Researcher: The surface in question is a patch of helix and adjoining loop on the bacterial UPF0235 protein ENN18_04620, and a nanobody covers it.

Target: MFLQPSTDGVLLRVYVQPKASREGIAGYHGDALKIRLKAPPVEGEANAACIRFLASLFGLPQTNLSIKTGHKSRLKLIEMEGVSIEEIRKVIVAQPALSS

Starting nanobody: QVQLQESGGGSVQAGGSLKLSCAASGRTDDINLMGWFRQAPGQDREFVATINRYLAARYADSVKGRFTISRDNAKNTGYLQMNSLKPEDTAVYYCAATSGIESRRAEDYDYWGQGTQVTVSS

Modeller: Every structure and binding outcome here is computed, not measured. From the binder's CDR2 loop, Asn52 and Arg58 hydrogen-bond to the target backbone, while Tyr54 and Ala56 lie against the target stretch from Ser56 to Phe58. From CDR3, Glu102 meets target Gly59. Each step modifies the baseline, the best binder so far.

Researcher: Are Leu55→Met and Arg58→Pro, together in CDR2, expected to increase affinity?

Modeller: No; a large decrease is expected. Leu55 grazes target Val91 and Ala94, and Arg58 bonds to the backbone of target Phe58, whereas the variant has no reliable placement. Proline may remove that bond and distort the loop, but the two effects cannot be separated.

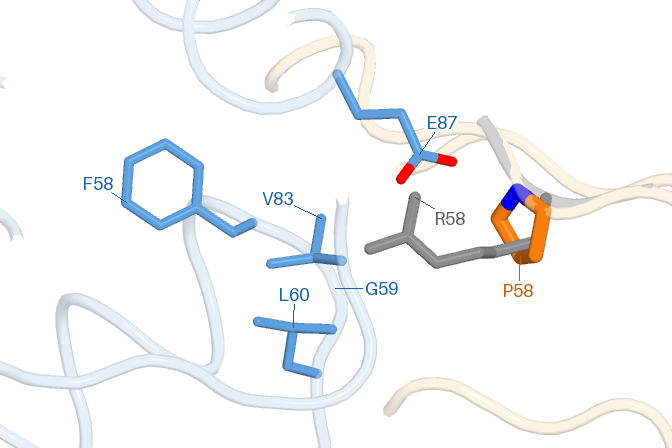
Arg58→Pro overlaid on the baseline pose, with the old side chain gray, the new one orange, and target Phe58, Gly59 and Leu60 blue. Only one of the repeated predictions is pictured each time, with dashes for its possible hydrogen bonds; only those that persist from model to model count as bonds in the text.

Researcher: Does the binder bind better with Glu102→Gly in CDR3?

Modeller: No, it is predicted to bind far worse. Glu102 rests against target Gly59; with glycine, no convincing pose emerges. Lost packing and a looser loop may both contribute.

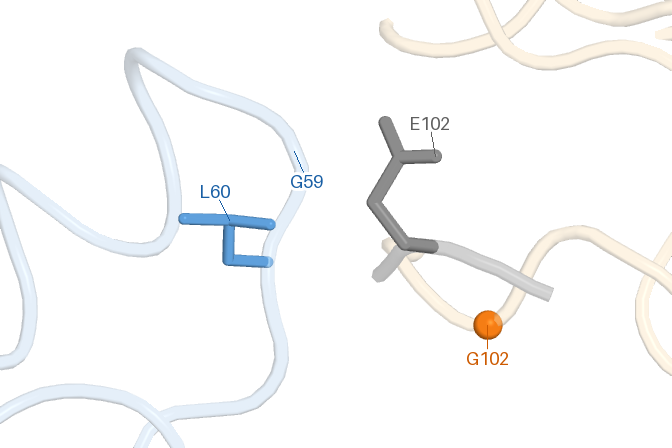
Glu102→Gly overlaid on the baseline pose, with target Gly59 and Leu60.

Researcher: Would Glu102→Lys bind less well than the baseline?

Modeller: Yes, far less well in the prediction. Lysine is long enough to reach target Gly59, yet the binder's position becomes uncertain, so length alone seems insufficient.

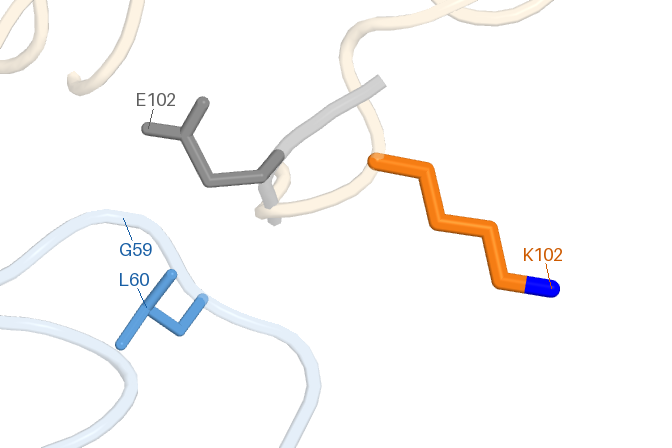
Glu102→Lys overlaid on the baseline pose, with target Gly59 and Leu60.

Researcher: Is Leu55→Phe expected to increase affinity?

Modeller: Yes, an increase is expected. Where leucine only brushes target Val91 and Ala94, phenylalanine sits against Ala94. Its broad ring probably covers this nonpolar helix surface better. Phe55 joins the baseline.

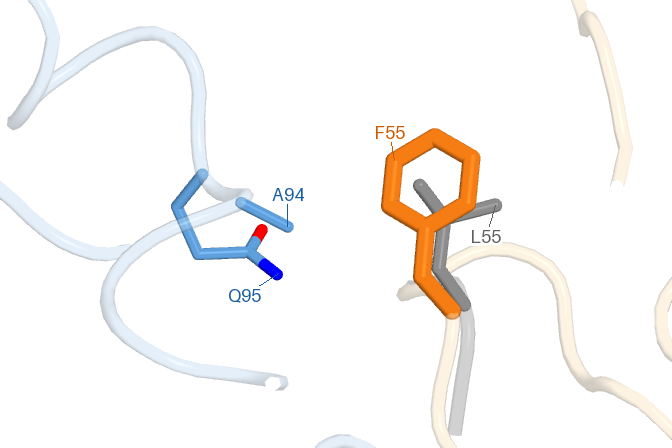
Leu55→Phe, with target Ala94 and Gln95.

Researcher: Is binding better with Asn52→Tyr and Ala56→Val in CDR2?

Modeller: No, it is computed to be far worse. Asn52 bonds to the backbone of target Ser56, and Ala56 nestles against target Phe58; the variant finds no dependable pose. Both replacements are bulkier, and either could crowd the interface.

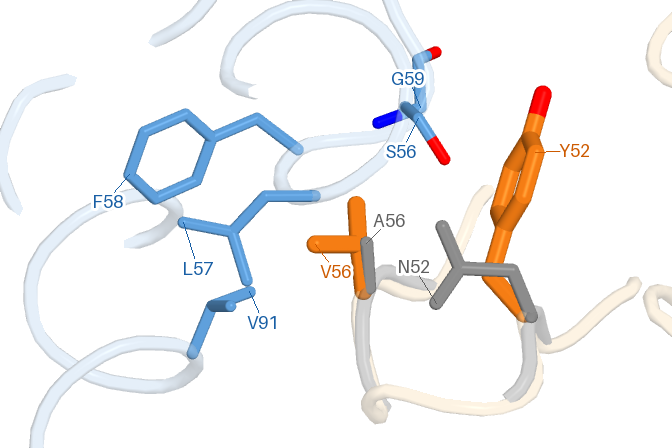
Asn52→Tyr and Ala56→Val overlaid on the baseline pose, with target Ser56, Leu57 and Phe58.

Researcher: Would Tyr54→Lys with Glu102→Ser bind less well?

Modeller: Yes, much less well, as modelled. Tyr54 lies across target Ser56 and Leu57, its backbone bonding to target Gln95, while Glu102 meets target Gly59. With both changed, the binder cannot be placed reliably, and either substitution could be responsible.

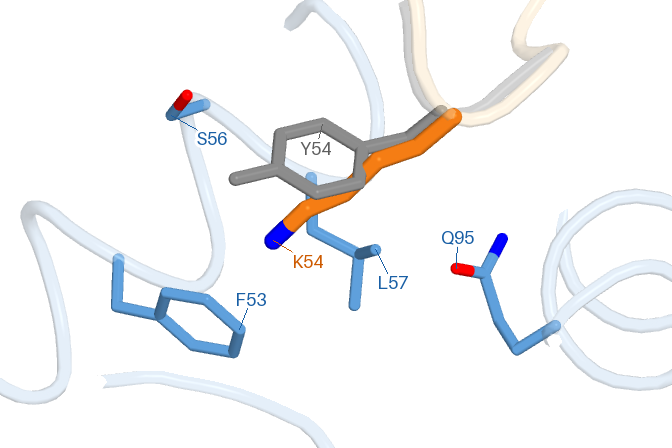
Tyr54→Lys overlaid on the baseline pose, with target Ser56, Leu57 and Gln95.

Researcher: Are Tyr54→Val and Arg58→Ile together expected to raise affinity?

Modeller: No; a steep fall is expected, with no clear pose. Valine offers less surface to target Ser56 and Leu57, and isoleucine cannot make arginine's side-chain bonds to the backbone of target Phe58 and Gly59. Either loss might matter.

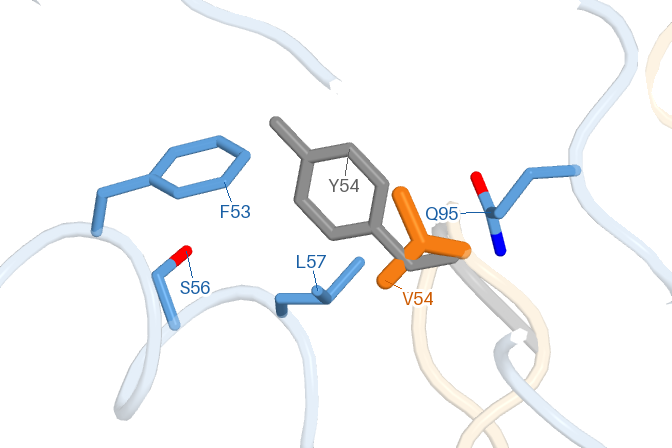
Tyr54→Val overlaid on the baseline pose, with target Ser56, Leu57 and Gln95.

Researcher: Does Tyr54→Ser alone give better binding?

Modeller: No, predicted binding is far worse, and the pose is uncertain. Serine could in principle keep the backbone bond to target Gln95, which suggests that the ring lying over target Ser56 and Leu57 is what counts.

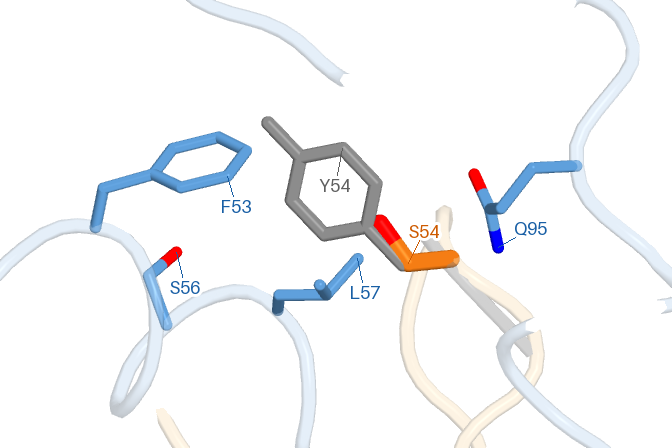
Tyr54→Ser overlaid on the baseline pose, with target Ser56, Leu57 and Gln95.

Researcher: Would Arg58→Lys bind less well than the baseline?

Modeller: Yes, it is predicted to bind far less well. Arginine bonds to the backbone of target Phe58 and Gly59; lysine keeps the charge but yields no trustworthy pose. Arginine's reach and flat, branched group of hydrogen-bond donors probably suit those backbone oxygens.

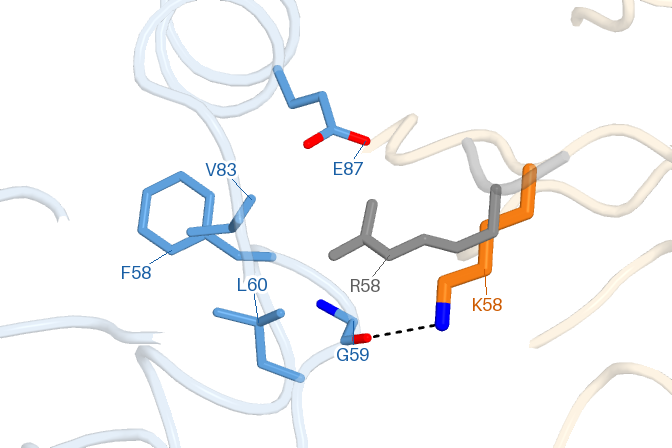
Arg58→Lys, with target Phe58, Gly59 and Glu87.

Researcher: Is Ala57→Glu in CDR2 expected to increase affinity?

Modeller: No; a decrease is expected. Alanine skims target Glu87, whereas glutamate forms a salt bridge with target Lys90. That new contact does not explain the decline; perhaps shedding water, or repulsion from target Glu87, outweighs it.

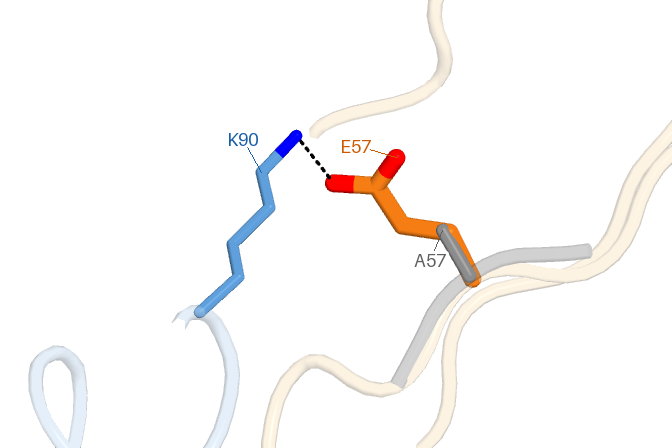
Ala57→Glu, with target Lys90.

Researcher: Does the binder do better with Glu102→Ser alone?

Modeller: No, its computed binding is worse. Glutamate's contact with target Gly59 gives way to an uncertain pose. Serine may offer too little surface there.

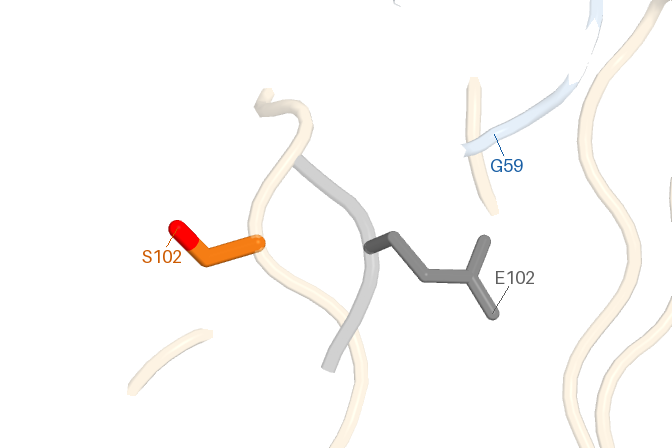
Glu102→Ser, with target Gly59.

Researcher: Would Asn32→Tyr in CDR1 bind less well?

Modeller: No, it is predicted to bind better. Asparagine has no lasting contact with the target, while tyrosine leans on target Ser56 and hydrogen-bonds to its backbone. The longer side chain seems to bring CDR1 into the interface. Tyr32 joins Phe55 in the baseline.

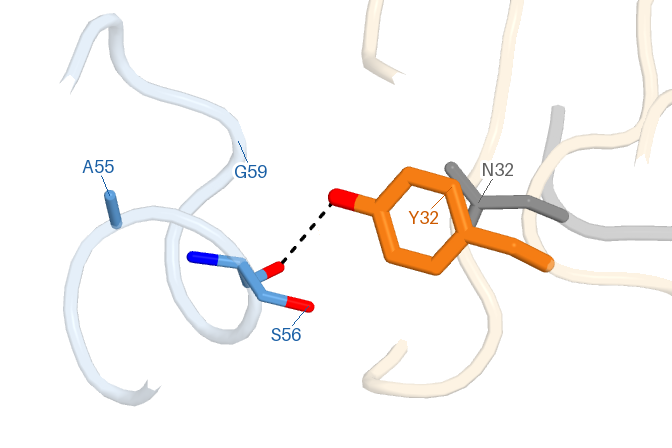
Asn32→Tyr, with target Ala55, Ser56 and Gly59.

Researcher: Is Tyr32→Leu expected to raise affinity?

Modeller: No; a large drop is expected, with no settled pose. Leucine lacks the ring and hydroxyl that tyrosine presents to target Ser56, so a hydrophobic side chain alone appears inadequate.

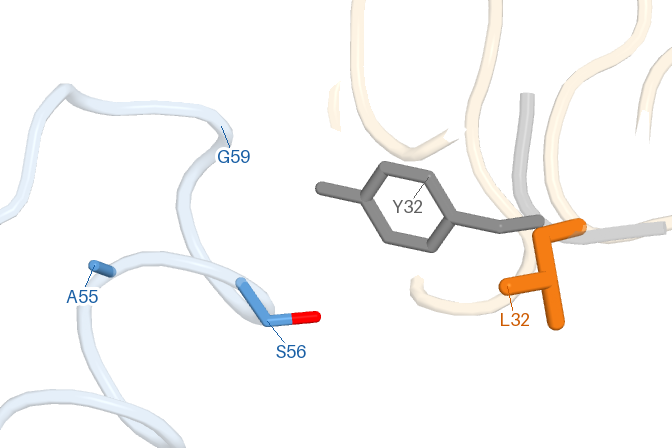
Tyr32→Leu, with target Ala55, Ser56 and Gly59.

Researcher: Is binding better with Asn52→Thr?

Modeller: No, it is modelled as far worse. Asparagine bonds to the backbone of target Ser56, while the threonine variant lacks a reliable placement. Threonine can also donate a hydrogen bond, but it is shorter and branches earlier, so it may not reach.

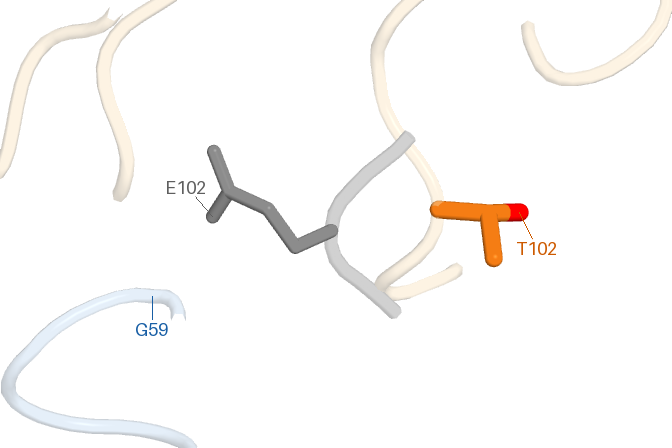
Asn52→Thr, with target Ser56, Leu57 and Phe58.

Researcher: Would Glu102→Thr bind less well than the baseline?

Modeller: Yes, far less well by prediction. Glutamate rests on target Gly59, but threonine keeps no consistent contact. In this loop, the shorter residue may sit too far away.

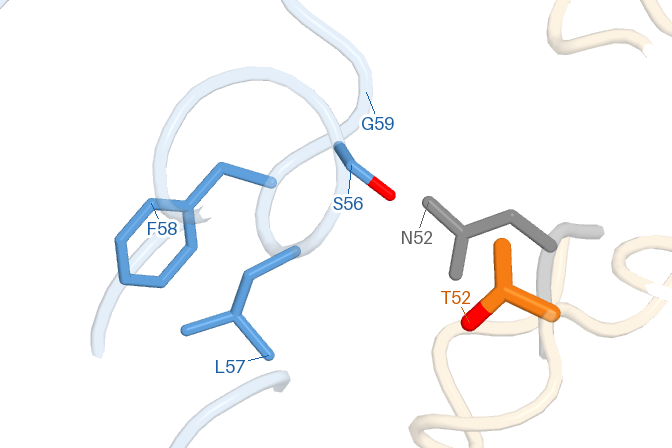
Glu102→Thr, with target Gly59.

Researcher: Are Ile101→Pro and Glu102→Thr, together in CDR3, expected to increase affinity?

Modeller: Yes, an increase is expected. Neither isoleucine nor proline at 101 steadily touches the target, but Thr102 now lies against target Gly59, as glutamate does. Since threonine alone fares far worse on the same baseline, proline makes the difference in this pairing, perhaps by stiffening the loop and positioning its neighbour. Its effect without threonine is unknown. Both substitutions are kept.

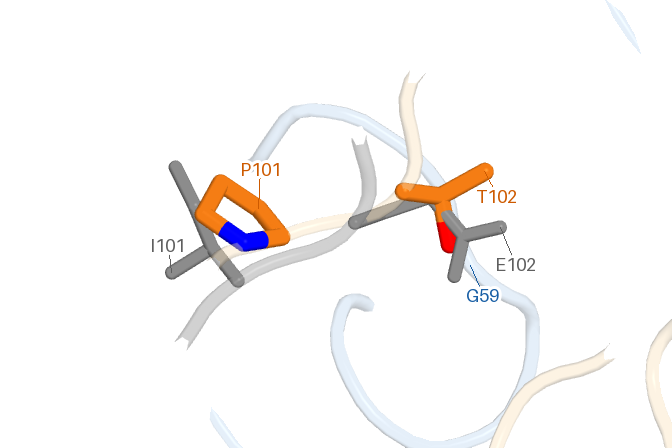
Ile101→Pro and Glu102→Thr, with target Gly59.

Researcher: Which design is best overall?

Modeller: The one carrying Asn32→Tyr, Leu55→Phe, Ile101→Pro and Glu102→Thr. It is predicted to bind far better than the start, with a confidently modelled interface.

Its sequence: QVQLQESGGGSVQAGGSLKLSCAASGRTDDIYLMGWFRQAPGQDREFVATINRYFAARYADSVKGRFTISRDNAKNTGYLQMNSLKPEDTAVYYCAATSGPTSRRAEDYDYWGQGTQVTVSS

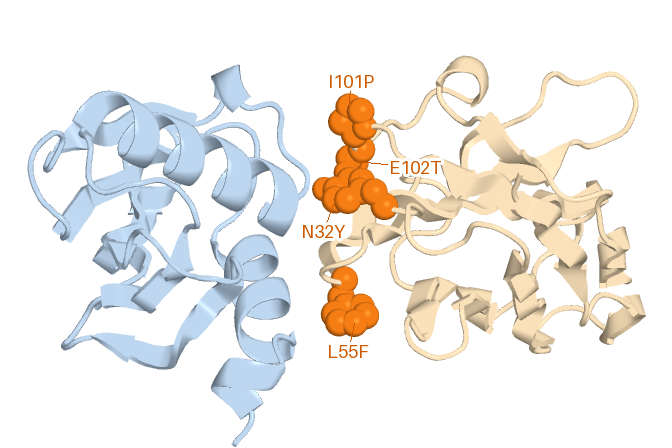
The final complex, with the target pale blue, the binder pale orange, and side chains that differ from the start as orange spheres.

Researcher: What does this target want from a binder?

Modeller: The predictions favor hydrogen bonds to its exposed backbone, with close packing around them. The binder's donors are Tyr32 to target Ser56, Asn52 to target Ser56 and Leu57, and Arg58 to target Phe58. Aromatic rings suit binder position 54, over target Ser56 and Leu57, and position 55, against target Ala94. The binder's small Ala56 fits against target Phe58, though it is never varied alone. Target Gly59 is covered by binder Glu102 or, better, by Thr102 paired with Pro101.

In the binder, the predictions disfavor giving up either tyrosine, using look-alikes such as Lys58 or Thr52, and adding Glu57 despite its salt bridge. They also disfavor glycine, lysine, serine or threonine at 102 while Ile101 remains.